# Antibody Fv design against 8-oxo-dGTP diphosphatase

Target, 8-oxo-dGTP diphosphatase from Actinomycetes: MAEHVVAVAAIVADGRALLAHRHPDREWYPDCWDLVGGHIDPGERPVDALRRECREELGIEVQDPIAVPMPSSDPAVEVHGFVVSSWSGTPTNLAPDEHDDLRWFGPDELDSLRLADPAILPVLTRVLRAQVGTDPSRIPLDGG

Starting Fv, numbered sequentially along each chain: VH: QVQLQESGPGLVKPSQTLSLTCSFSGFSLSGVIVIGGWIRQPSGKGLEWLAYIRHDDFARYNPSLKSRLTISKDTSKNQVSLKITSVTAADTAVYFCAREIRHSFAYWGQGTLVTVSS VL: DIQMTQSTSSLSASVGDRVTITCRASQRILLFLAWYQQKPGKAVKLLIYYADNLESGVPSRFSGSGSGTDYTLTISSLQQEDFATYFCQQSMNGRFTFGQGTKLEIK

The predicted pose of the binder on its target:
């Protein structure tokens, strides 16, 4: 049974993904790169949690997020993943107590990162490579 | 070619401060968030992680030794340094610097022996 | 504080043997497990990261497995150059703890 239910955003542009670096004082997974997201509140739909977290943490309004399978290496965590390729606003770190950096990474840069959950790497890499030179609506949904 | 080289005093007297330096070559410290750290091995014993340092000078330390440790960096020289205050014979060990990638220490120096003796 | 236990401190084997070295964590550490090889006079060498991923340049006879709290390094056909001490390491939550090591000796 999952003890935590989270929504996460794979925010992508120009073949690169936006990641947030978890503050080193965090209790869980400190000092790691992670997707932006957070807990889904009781009664909240996953897509609504995604929009809320992106607004609260980045100051952006996401447009047309696409649900994708997103694995978790932790069986206590249920992940609802979304690809986000369109938004209004400029991503800004509005949660400096939670994250101490925001940075864009290409697919060849992801493998060397200290990720909070390395299990996302195959999915994120596939999403980025499908985005380059292709229609975003055709993003592969098969898991690794 | 990434290489790490430790430099240290060899011999230190009890109660003094042990100072170590790690020089990186074949790799710039600029642009990296978690730069590197230190691990030690007392003779005939296992490995003990000591500290790592970030590009912004934030440091994380082994909790059992935190009060005596200071890690620092000099990016213009591609160096990371470690100080251990109030040393005792228990601090006698081979000291390694190492670079962490993907939650693992992918590159290690050869190690430098430091002996704490009167 | 996560402790890593390698219950076997020394193991004797012959060239060509299949060798298994085990490591146990005091709590679940998920994918945050690495294996290292140490030989006298040589730099410590990373073998396995994320529990079962082979580091570049490491021979394919090495493999890692395990999950939760119990992890294993396997050498499928032991070679002369594999006589060394092997350490596991956890990296959960920004801290690093090593097992005590398992020395692999020629029989």
């Amino acid at each position: 049974m999952a003890e935590h239910v989270v929504a996460v955003a794979a925010i992508v542009a120009d073949g690169r993904a936006l990641l947030a670096h978890r503050h080193p004082d965090r209790e869980w997974y400190p000092d790691c790169w992670d997707l932006v997201g957070g807990h889904i509140d009781p009664g909240e739909r996953p897509v609504d949690a995604l929009r809320r977290e992106c607004r609260e943490e980045l100051g952006i309004e996401v447009q047309d997020p696409i649900a994708v399978p997103m694995p978790s290496s932790d069986p206590a965590v249920e992940v609802h993943g979304f690809v986000v390729s369109s938004w209004s606003g400029t991503p800004t770190n509005l949660a400096p107590d939670e994250h101490d950096d925001l940075r864009w990474f290409g697919p060849d840069e992801l493998d060397s990162l200290r990720l909070a959950d390395p299990a996302i790497l195959p999915v994120l890499t596939r999403v980025l490579r499908a985005q380059v030179g292709t229609d975003p609506s055709r993003i592969p949904l098969d898991g690794g | 070619q990434v290489q790490l080289q430790e430099s240290g005093p060899g011999l230190v007297k009890p109660s003094q401060t042990l100072s170590l330096t790690c020089s990186f070559s074949g790799f710039s410290l600029s642009g990296v968030i978690v730069i590197g750290g230190w691990i030690r091995q007392p003779s005939g014993k296992g490995l003990e992680w000591l500290a790592y340092i970030r590009h912004d000078d934030f440091a994380r330390y082994n909790p059992s030794l935190k009060s005596r440790l200071t890690i620092s960096k000099d990016t213009s020289k591609n160096q990371v340094s470690l100080k251990i205050t109030s040393v005792t014979a228990a601090d006698t060990a081979v000291y390694f610097c190492a670079r962490e990638i993907r939650h693992s220490f992918a590159y290690w120096g050869q190690g430098t022996l430091v002996t704490v003796s009167s | 504080d996560i402790q890593m236990t390698q219950s076997t401190s020394s193991l004797s084997a012959s060239v060509g043997d299949r060798v298994t070295i085990t490591c146990r964590a005091s709590q679940r550490i998920l994918l945050f497990l690495a294996w290292y090889q140490q030989k006298p006079g040589k730099a410590v060498k990373l073998l396995i990261y994320y529990a079962d991923n082979l580091e570049s340049g490491v021979p394919s006879r090495f493999s890692g497995s395990g999950s939760g709290t119990d992890y294993t390094l396997t050498i499928s056909s032991l070679q002369q150059e594999d006589f060394a001490t092997y350490f596991c390491q956890q990296s959960m939550n920004g801290r690093f703890t090593f097992g005590q090591g398992t020395k692999l000796e020629i029989k």

All complex structures and binding outcomes here were predicted by computation, not measured.

## Heavy-chain loops and the light-chain contacts at P30 and P118

Trial 1, H:I33N/H:Y52R/H:R54T, scored far below the starting design (H: and L: mark the binder's heavy and light chains; target residues have no prefix). H:I33 had rested against H21 and W33, whereas asparagine offered a hydrogen bond to W33. H:R52 replaced the tyrosine's hydrogen bond to D31 with a salt bridge, but brought positive charge close to R114. H:T54 lost the arginine's salt bridges to D31 and D100 and its packing against P24. Any of these changes could have contributed.

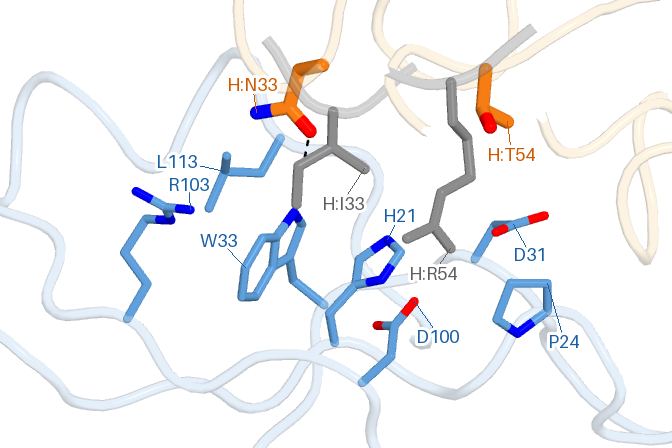
H:I33N and H:R54T near H21, D31, W33 and D100, with old side chains gray, new ones orange and target residues blue. Only one of the repeated predictions is pictured each time, with dashes for its possible hydrogen bonds; a bond that most other predictions lack is treated as absent in the text.

Trial 2, L:L31I/L:G94T, had a positive predicted effect and became the working design. In CDR-L1, isoleucine kept the leucine's contacts with S73 and P118. In CDR-L3, threonine settled against P30, which glycine had only grazed. L:M92 gained contact with Y29, while L:N93 let go of Y29 and P30. Better nonpolar packing may explain the gain, though neither substitution was tested alone.

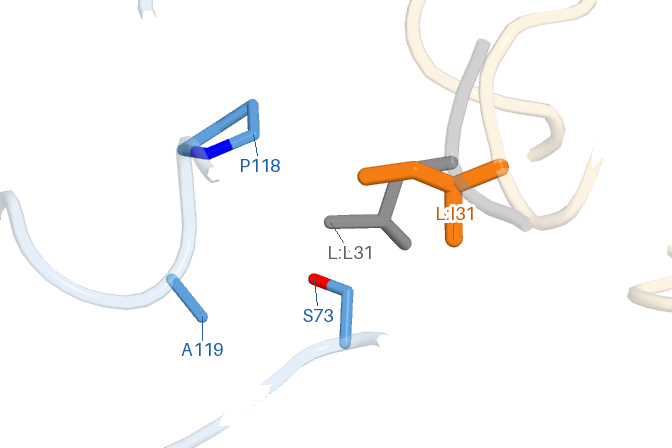
L:L31I beside target residues S73, P118 and A119.

Trial 3, H:I33D/L:I31T, was much less likely to bind than the working design, by the model. H:D33 traded the isoleucine's packing against H21 and W33 for contact with L113 and hydrogen bonds to W33 and the R114 backbone. L:T31 lost hold of S73 and P118. The new hydrogen bonds probably did not repay the cost of putting polar groups in place of hydrophobic ones.

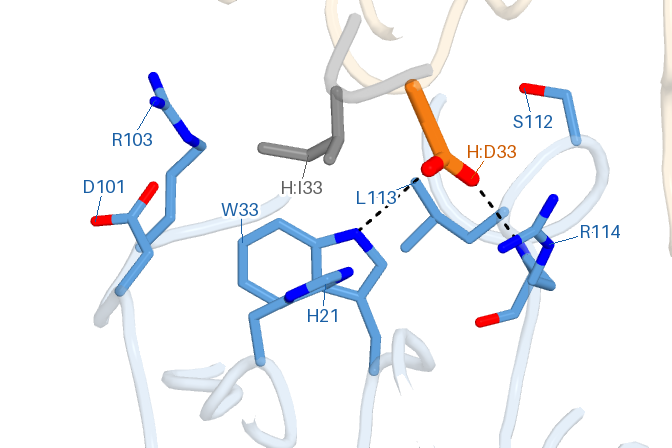
H:I33D among target residues H21, W33, L113 and R114.

In trial 4, H:V32W/H:I33V/H:E100Y had a strongly negative predicted effect. H:W32 reached S112, where valine had lacked a regular partner, and H:V33 lay against F105 and L113 instead of H21 and W33. In CDR-H3, the salt bridge from H:E100 to R114 became a tyrosine hydrogen bond. Losing that charge pair was one plausible cost, and rearranging CDR-H1 around a bulky ring was another.

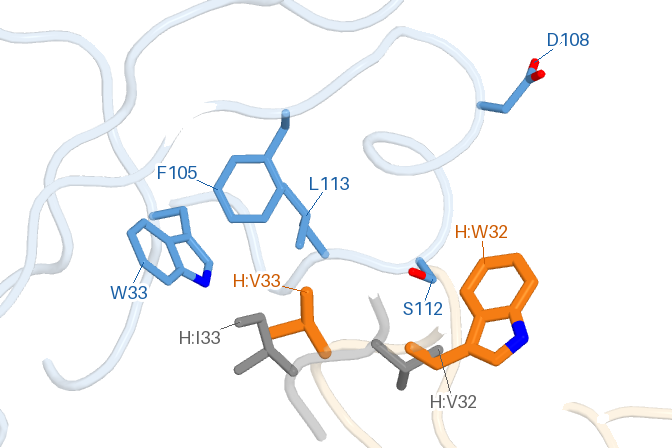
H:V32W and H:I33V near W33, F105, S112 and L113, with the old binder laid onto the new pose.

Trial 5, H:G31L/L:Y50R, scored far below the working design. The backbone of H:G31 had hydrogen-bonded to R103, which leucine merely brushed. L:R50 kept the tyrosine's contact with P118 and added a salt bridge to D111 and hydrogen bonds to the D111 and L113 backbones. Elsewhere, L:I31 lost S73 and L:T94 lost P30, so the added polar contacts may have come at the expense of the surrounding fit.

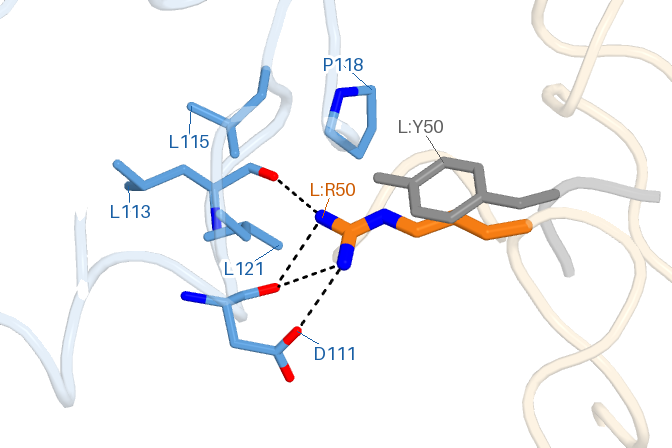
L:Y50R with target residues D111, L113 and P118.

## CDR-H2, CDR-H3 and the target's aspartates

For trial 6, H:R54E/H:I101V, the predicted effect was large and negative. H:R54 had formed salt bridges with D31 and D100, and H:I101 had leaned on S112. The variant could not be placed reliably on the target, so its contacts were unknown. A glutamate facing those aspartates would be expected to repel them, although the smaller valine may also have mattered.

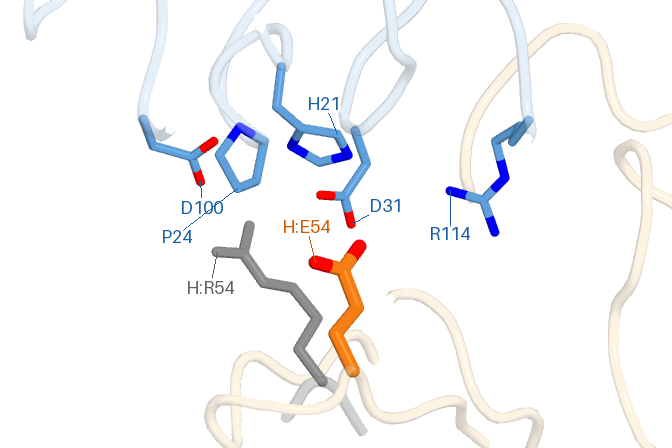
H:R54E near D31 and D100, with the variant laid onto the earlier design's pose.

Trial 7, H:Y52V/H:F58L/H:R102K, left the Fv far less likely to bind, by the model. H:L58 still met P24, and H:K102 preserved the arginine's salt bridge to D111 and its packing against D111 and S112. Valine, however, could not supply the hydrogen bond from H:Y52 to D31, and L:T94 slipped off P30. The missing tyrosine was the most visible suspect, though its effect was not isolated.

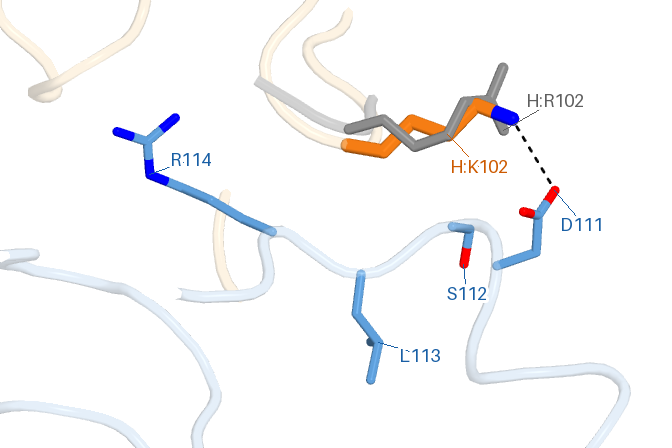
H:R102K beside target residues D111 and S112.

## The W28–P30 loop and the heavy-chain contacts

Trial 8, L:M92F/L:T94A, scored above the working design and replaced it. Phenylalanine took over the methionine's contacts with W28 and Y29, while alanine sat more lightly on P30 than threonine had. Between them, L:N93 regained P30 and hydrogen-bonded to the backbones of E27 and Y29. An aromatic ring plausibly suited the aromatic target residues, and the smaller alanine may have given the loop room to settle.

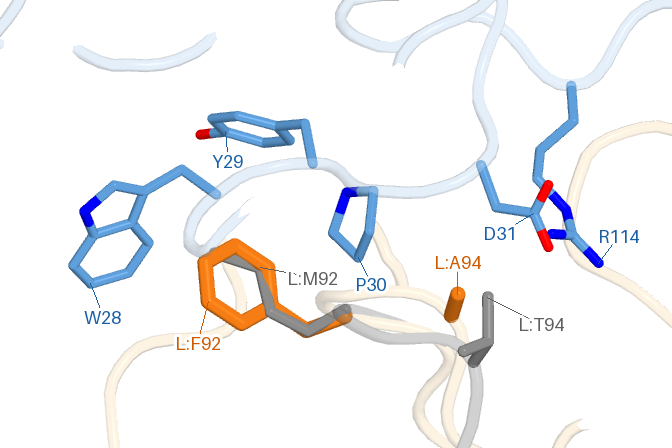
L:M92F and L:T94A along target residues W28, Y29 and P30.

Trial 9, H:I33N/H:R54M, scored far below the new working design. H:I33 had touched W33, and H:R54 had lain against P24 while pairing with D31 and D100. Neither replacement held a lasting contact, the binder shifted on the target, and L:N93 lost its grip on E27, Y29 and P30. Methionine has much of arginine's length but no charge, so losing the charge pairing may have helped unseat the Fv.

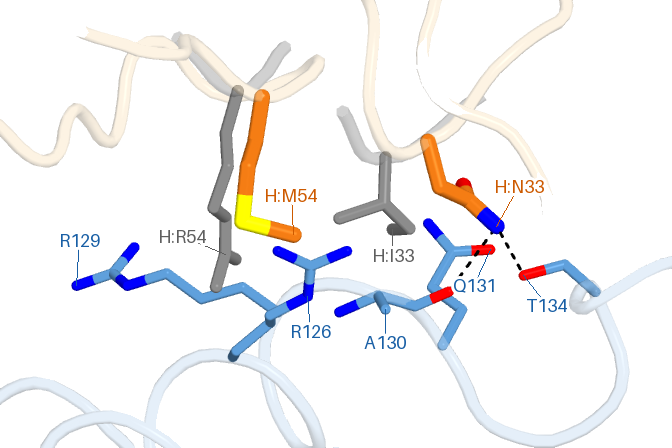
H:I33N and H:R54M with R126, R129, Q131 and T134, the old binder laid onto the new pose.

The predicted effect of trial 10, H:G31D/L:I31L, was negative. Aspartate gave up the glycine's backbone hydrogen bond to R103 and only skimmed that residue, forming no salt bridge despite the opposite charge. The restored leucine touched S73 and P118 as isoleucine had, and H:V34 gained contact with R114. Either the lost hydrogen bond or a subtler difference in leucine's shape could have been responsible.

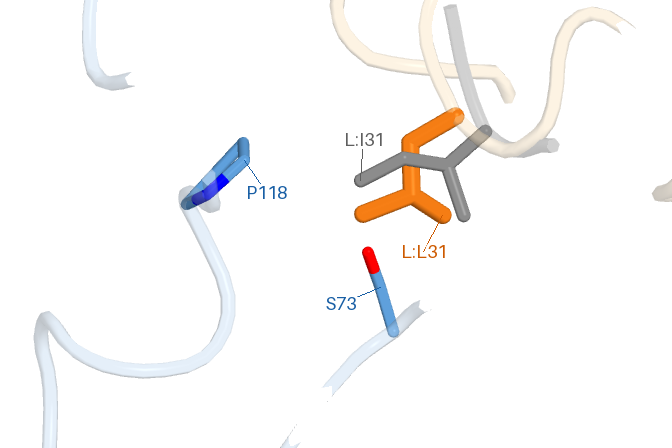
L:I31L beside target residues S73 and P118.

Trial 11, L:L30F/L:F92S, was less likely to bind than the working design, by the model. L:F30 rested against D74 just as leucine had. L:S92 lost the phenylalanine's contacts with W28 and Y29, and neighboring L:N93 came away from E27, Y29 and P30. This suggested that the ring at L:92 both covered the target's aromatic patch and helped position the asparagine.

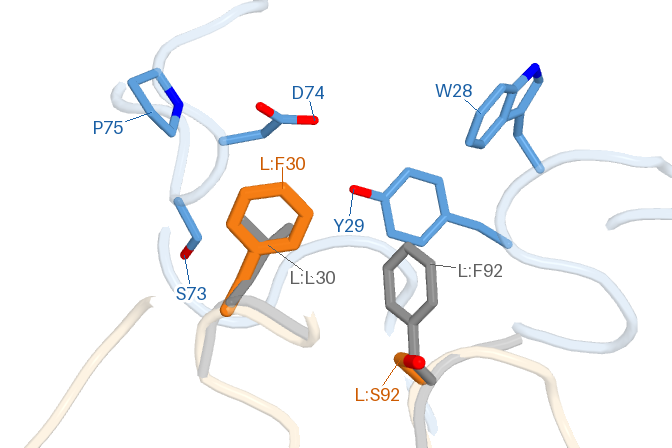
L:L30F and L:F92S with target residues W28, Y29 and D74.

Trial 12, H:V34D/L:F92W/L:F96Q, had a strongly negative predicted effect. Tryptophan retained W28 but lost Y29, and the hydrogen bonds from L:N93 to the target backbone disappeared. H:V34 and L:F96 had made only glancing contact with R114, and their replacements stayed peripheral, with H:D34 also brushing S112 and L113. The larger ring may have fitted poorly, or the polar replacements may have disturbed the Fv's own packing.

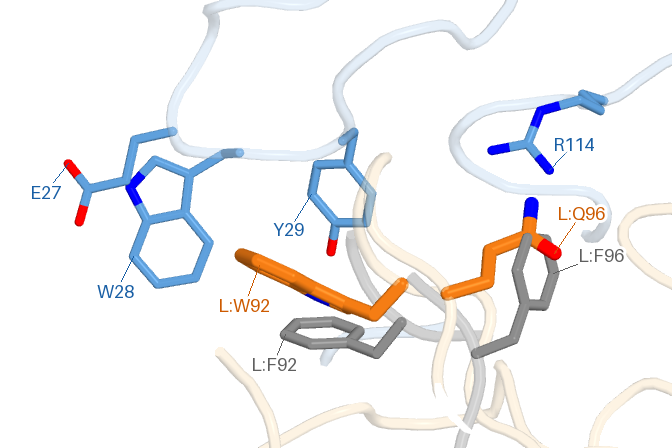
L:F92W and L:F96Q near target residues E27, W28, Y29 and R114.

Trial 13, H:R54Y/L:F92Y, scored far below the working design. No dependable arrangement of the complex emerged, so the fate of the arginine's contacts with P24, D31 and D100, and of the phenylalanine's with W28 and Y29, could not be read. Tyrosine cannot form salt bridges in arginine's place, and the result matched the other trials that removed H:R54. It said little about L:F92Y by itself.

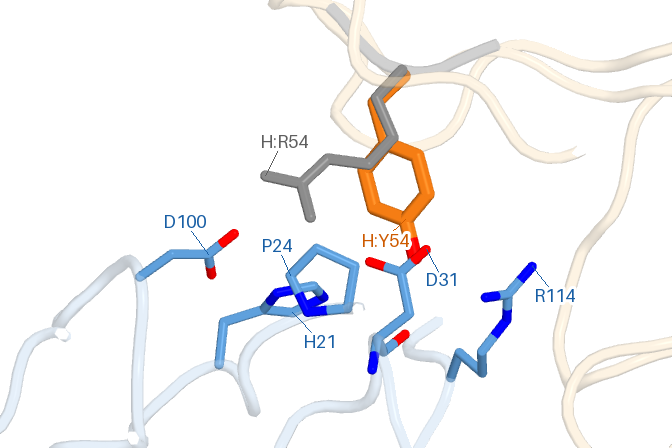
H:R54Y near P24, D31 and D100, with the variant laid onto the earlier design's pose.

## Around target D100, R103 and S112–R114

Trial 14, H:G31D/H:D56N/L:S91G, was more likely to bind, by the model, and became the working design. H:D56 had sat close to the like-charged D100, and neutral asparagine removed that pairing without making a contact of its own. H:D31 lost the backbone hydrogen bond to R103, and L:91 had no stable target contact before or after. Nearby, H:V32 gained W33, R103 and F105 as H:I33 left W33. Relief of repulsion and repacking of CDR-H1 were both plausible causes. H:G31D had also been part of the lower-scoring trial 10, so it could not be called helpful on its own.

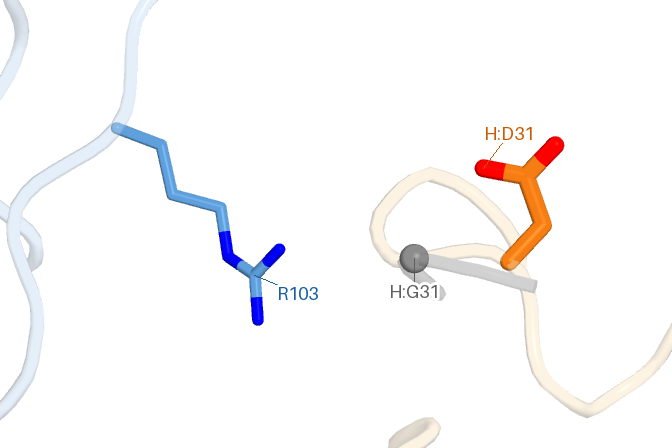
H:G31D beside target residue R103.

In trial 15, H:Y52R/H:E100D/L:R28G had a large negative predicted effect. In the working design, H:Y52 hydrogen-bonded to D31 and R114, H:E100 formed a salt bridge with R114, and L:R28 formed one with D74. The variant's placement was too uncertain to assign contacts. Chemically, it put a positive residue near R114, shortened that arginine's acidic partner and removed the charge facing D74, all of which could have hurt.

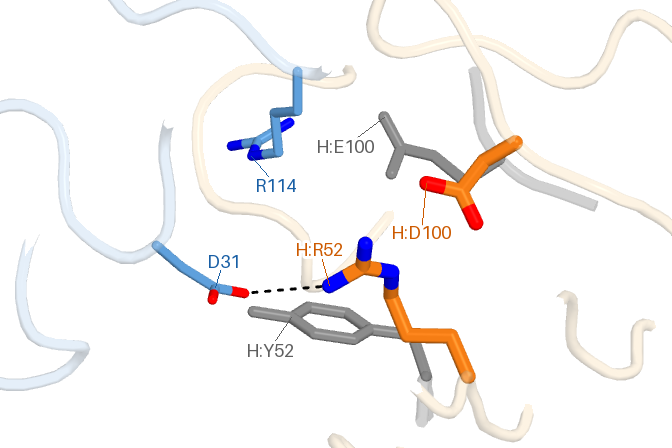
H:Y52R and H:E100D with target residues D31 and R114.

Trial 16, H:I101Y/L:N93Y, scored far below the working design. H:Y101 kept the isoleucine's contact with S112, although H:I33 lost its own contact there. L:Y93 still lay against P30 but lacked the asparagine's hydrogen bonds to the E27 and Y29 backbones. A compact amide probably suited that stretch of backbone better than a large ring, and crowding near S112 may have added to the cost.

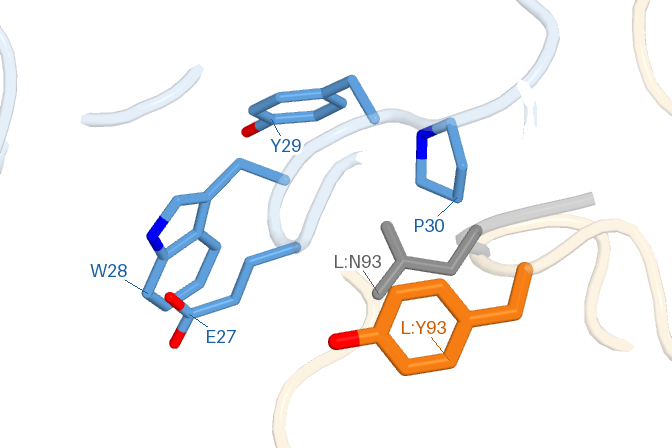
L:N93Y along target residues E27, W28, Y29 and P30.

## The whole interface

The best design came from trial 14 and scored far above the start. It carried H:G31D/H:D56N and L:L31I/L:S91G/L:M92F/L:G94A, accumulated through trials 2, 8 and 14, and its interface was predicted with confidence.

Final Fv: VH: QVQLQESGPGLVKPSQTLSLTCSFSGFSLSDVIVIGGWIRQPSGKGLEWLAYIRHNDFARYNPSLKSRLTISKDTSKNQVSLKITSVTAADTAVYFCAREIRHSFAYWGQGTLVTVSS VL: DIQMTQSTSSLSASVGDRVTITCRASQRILIFLAWYQQKPGKAVKLLIYYADNLESGVPSRFSGSGSGTDYTLTISSLQQEDFATYFCQQGFNARFTFGQGTKLEIK

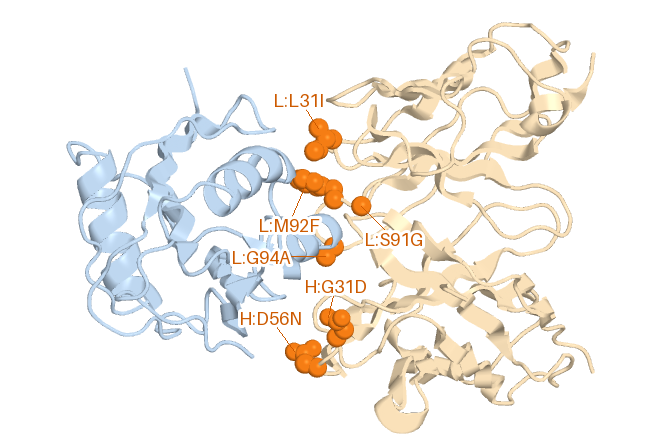
The whole final complex, with the target pale blue, the binder pale orange and side chains that differ from the start as orange spheres.

On the heavy chain, the predictions favored complementary charges: H:R54 against D31 and D100, H:E100 against R114, and a basic residue at H:102 against D111. They also favored H:Y52, a neutral side chain that hydrogen-bonded to both the acidic D31 and the basic R114. Beside this polar center, the aliphatic H:V32 and H:I33 covered W33, R103, F105, S112 and L113, and H:56 was uncharged.

On the light chain, they favored hydrophobic cover for S73 and P118, with isoleucine at L:31, and a phenylalanine at L:92 against W28 and Y29. Next to it, L:N93 bonded to the E27 and Y29 backbones, followed by a small residue at L:94.

Since every trial combined substitutions, these preferences remained inferences. The predictions argued against replacing H:R54 or H:Y52, making H:33 polar, placing like charges beside D100 or R114, and changing CDR-L3 in ways that cost the Y29 packing of L:F92 or the hydrogen bonds beside it.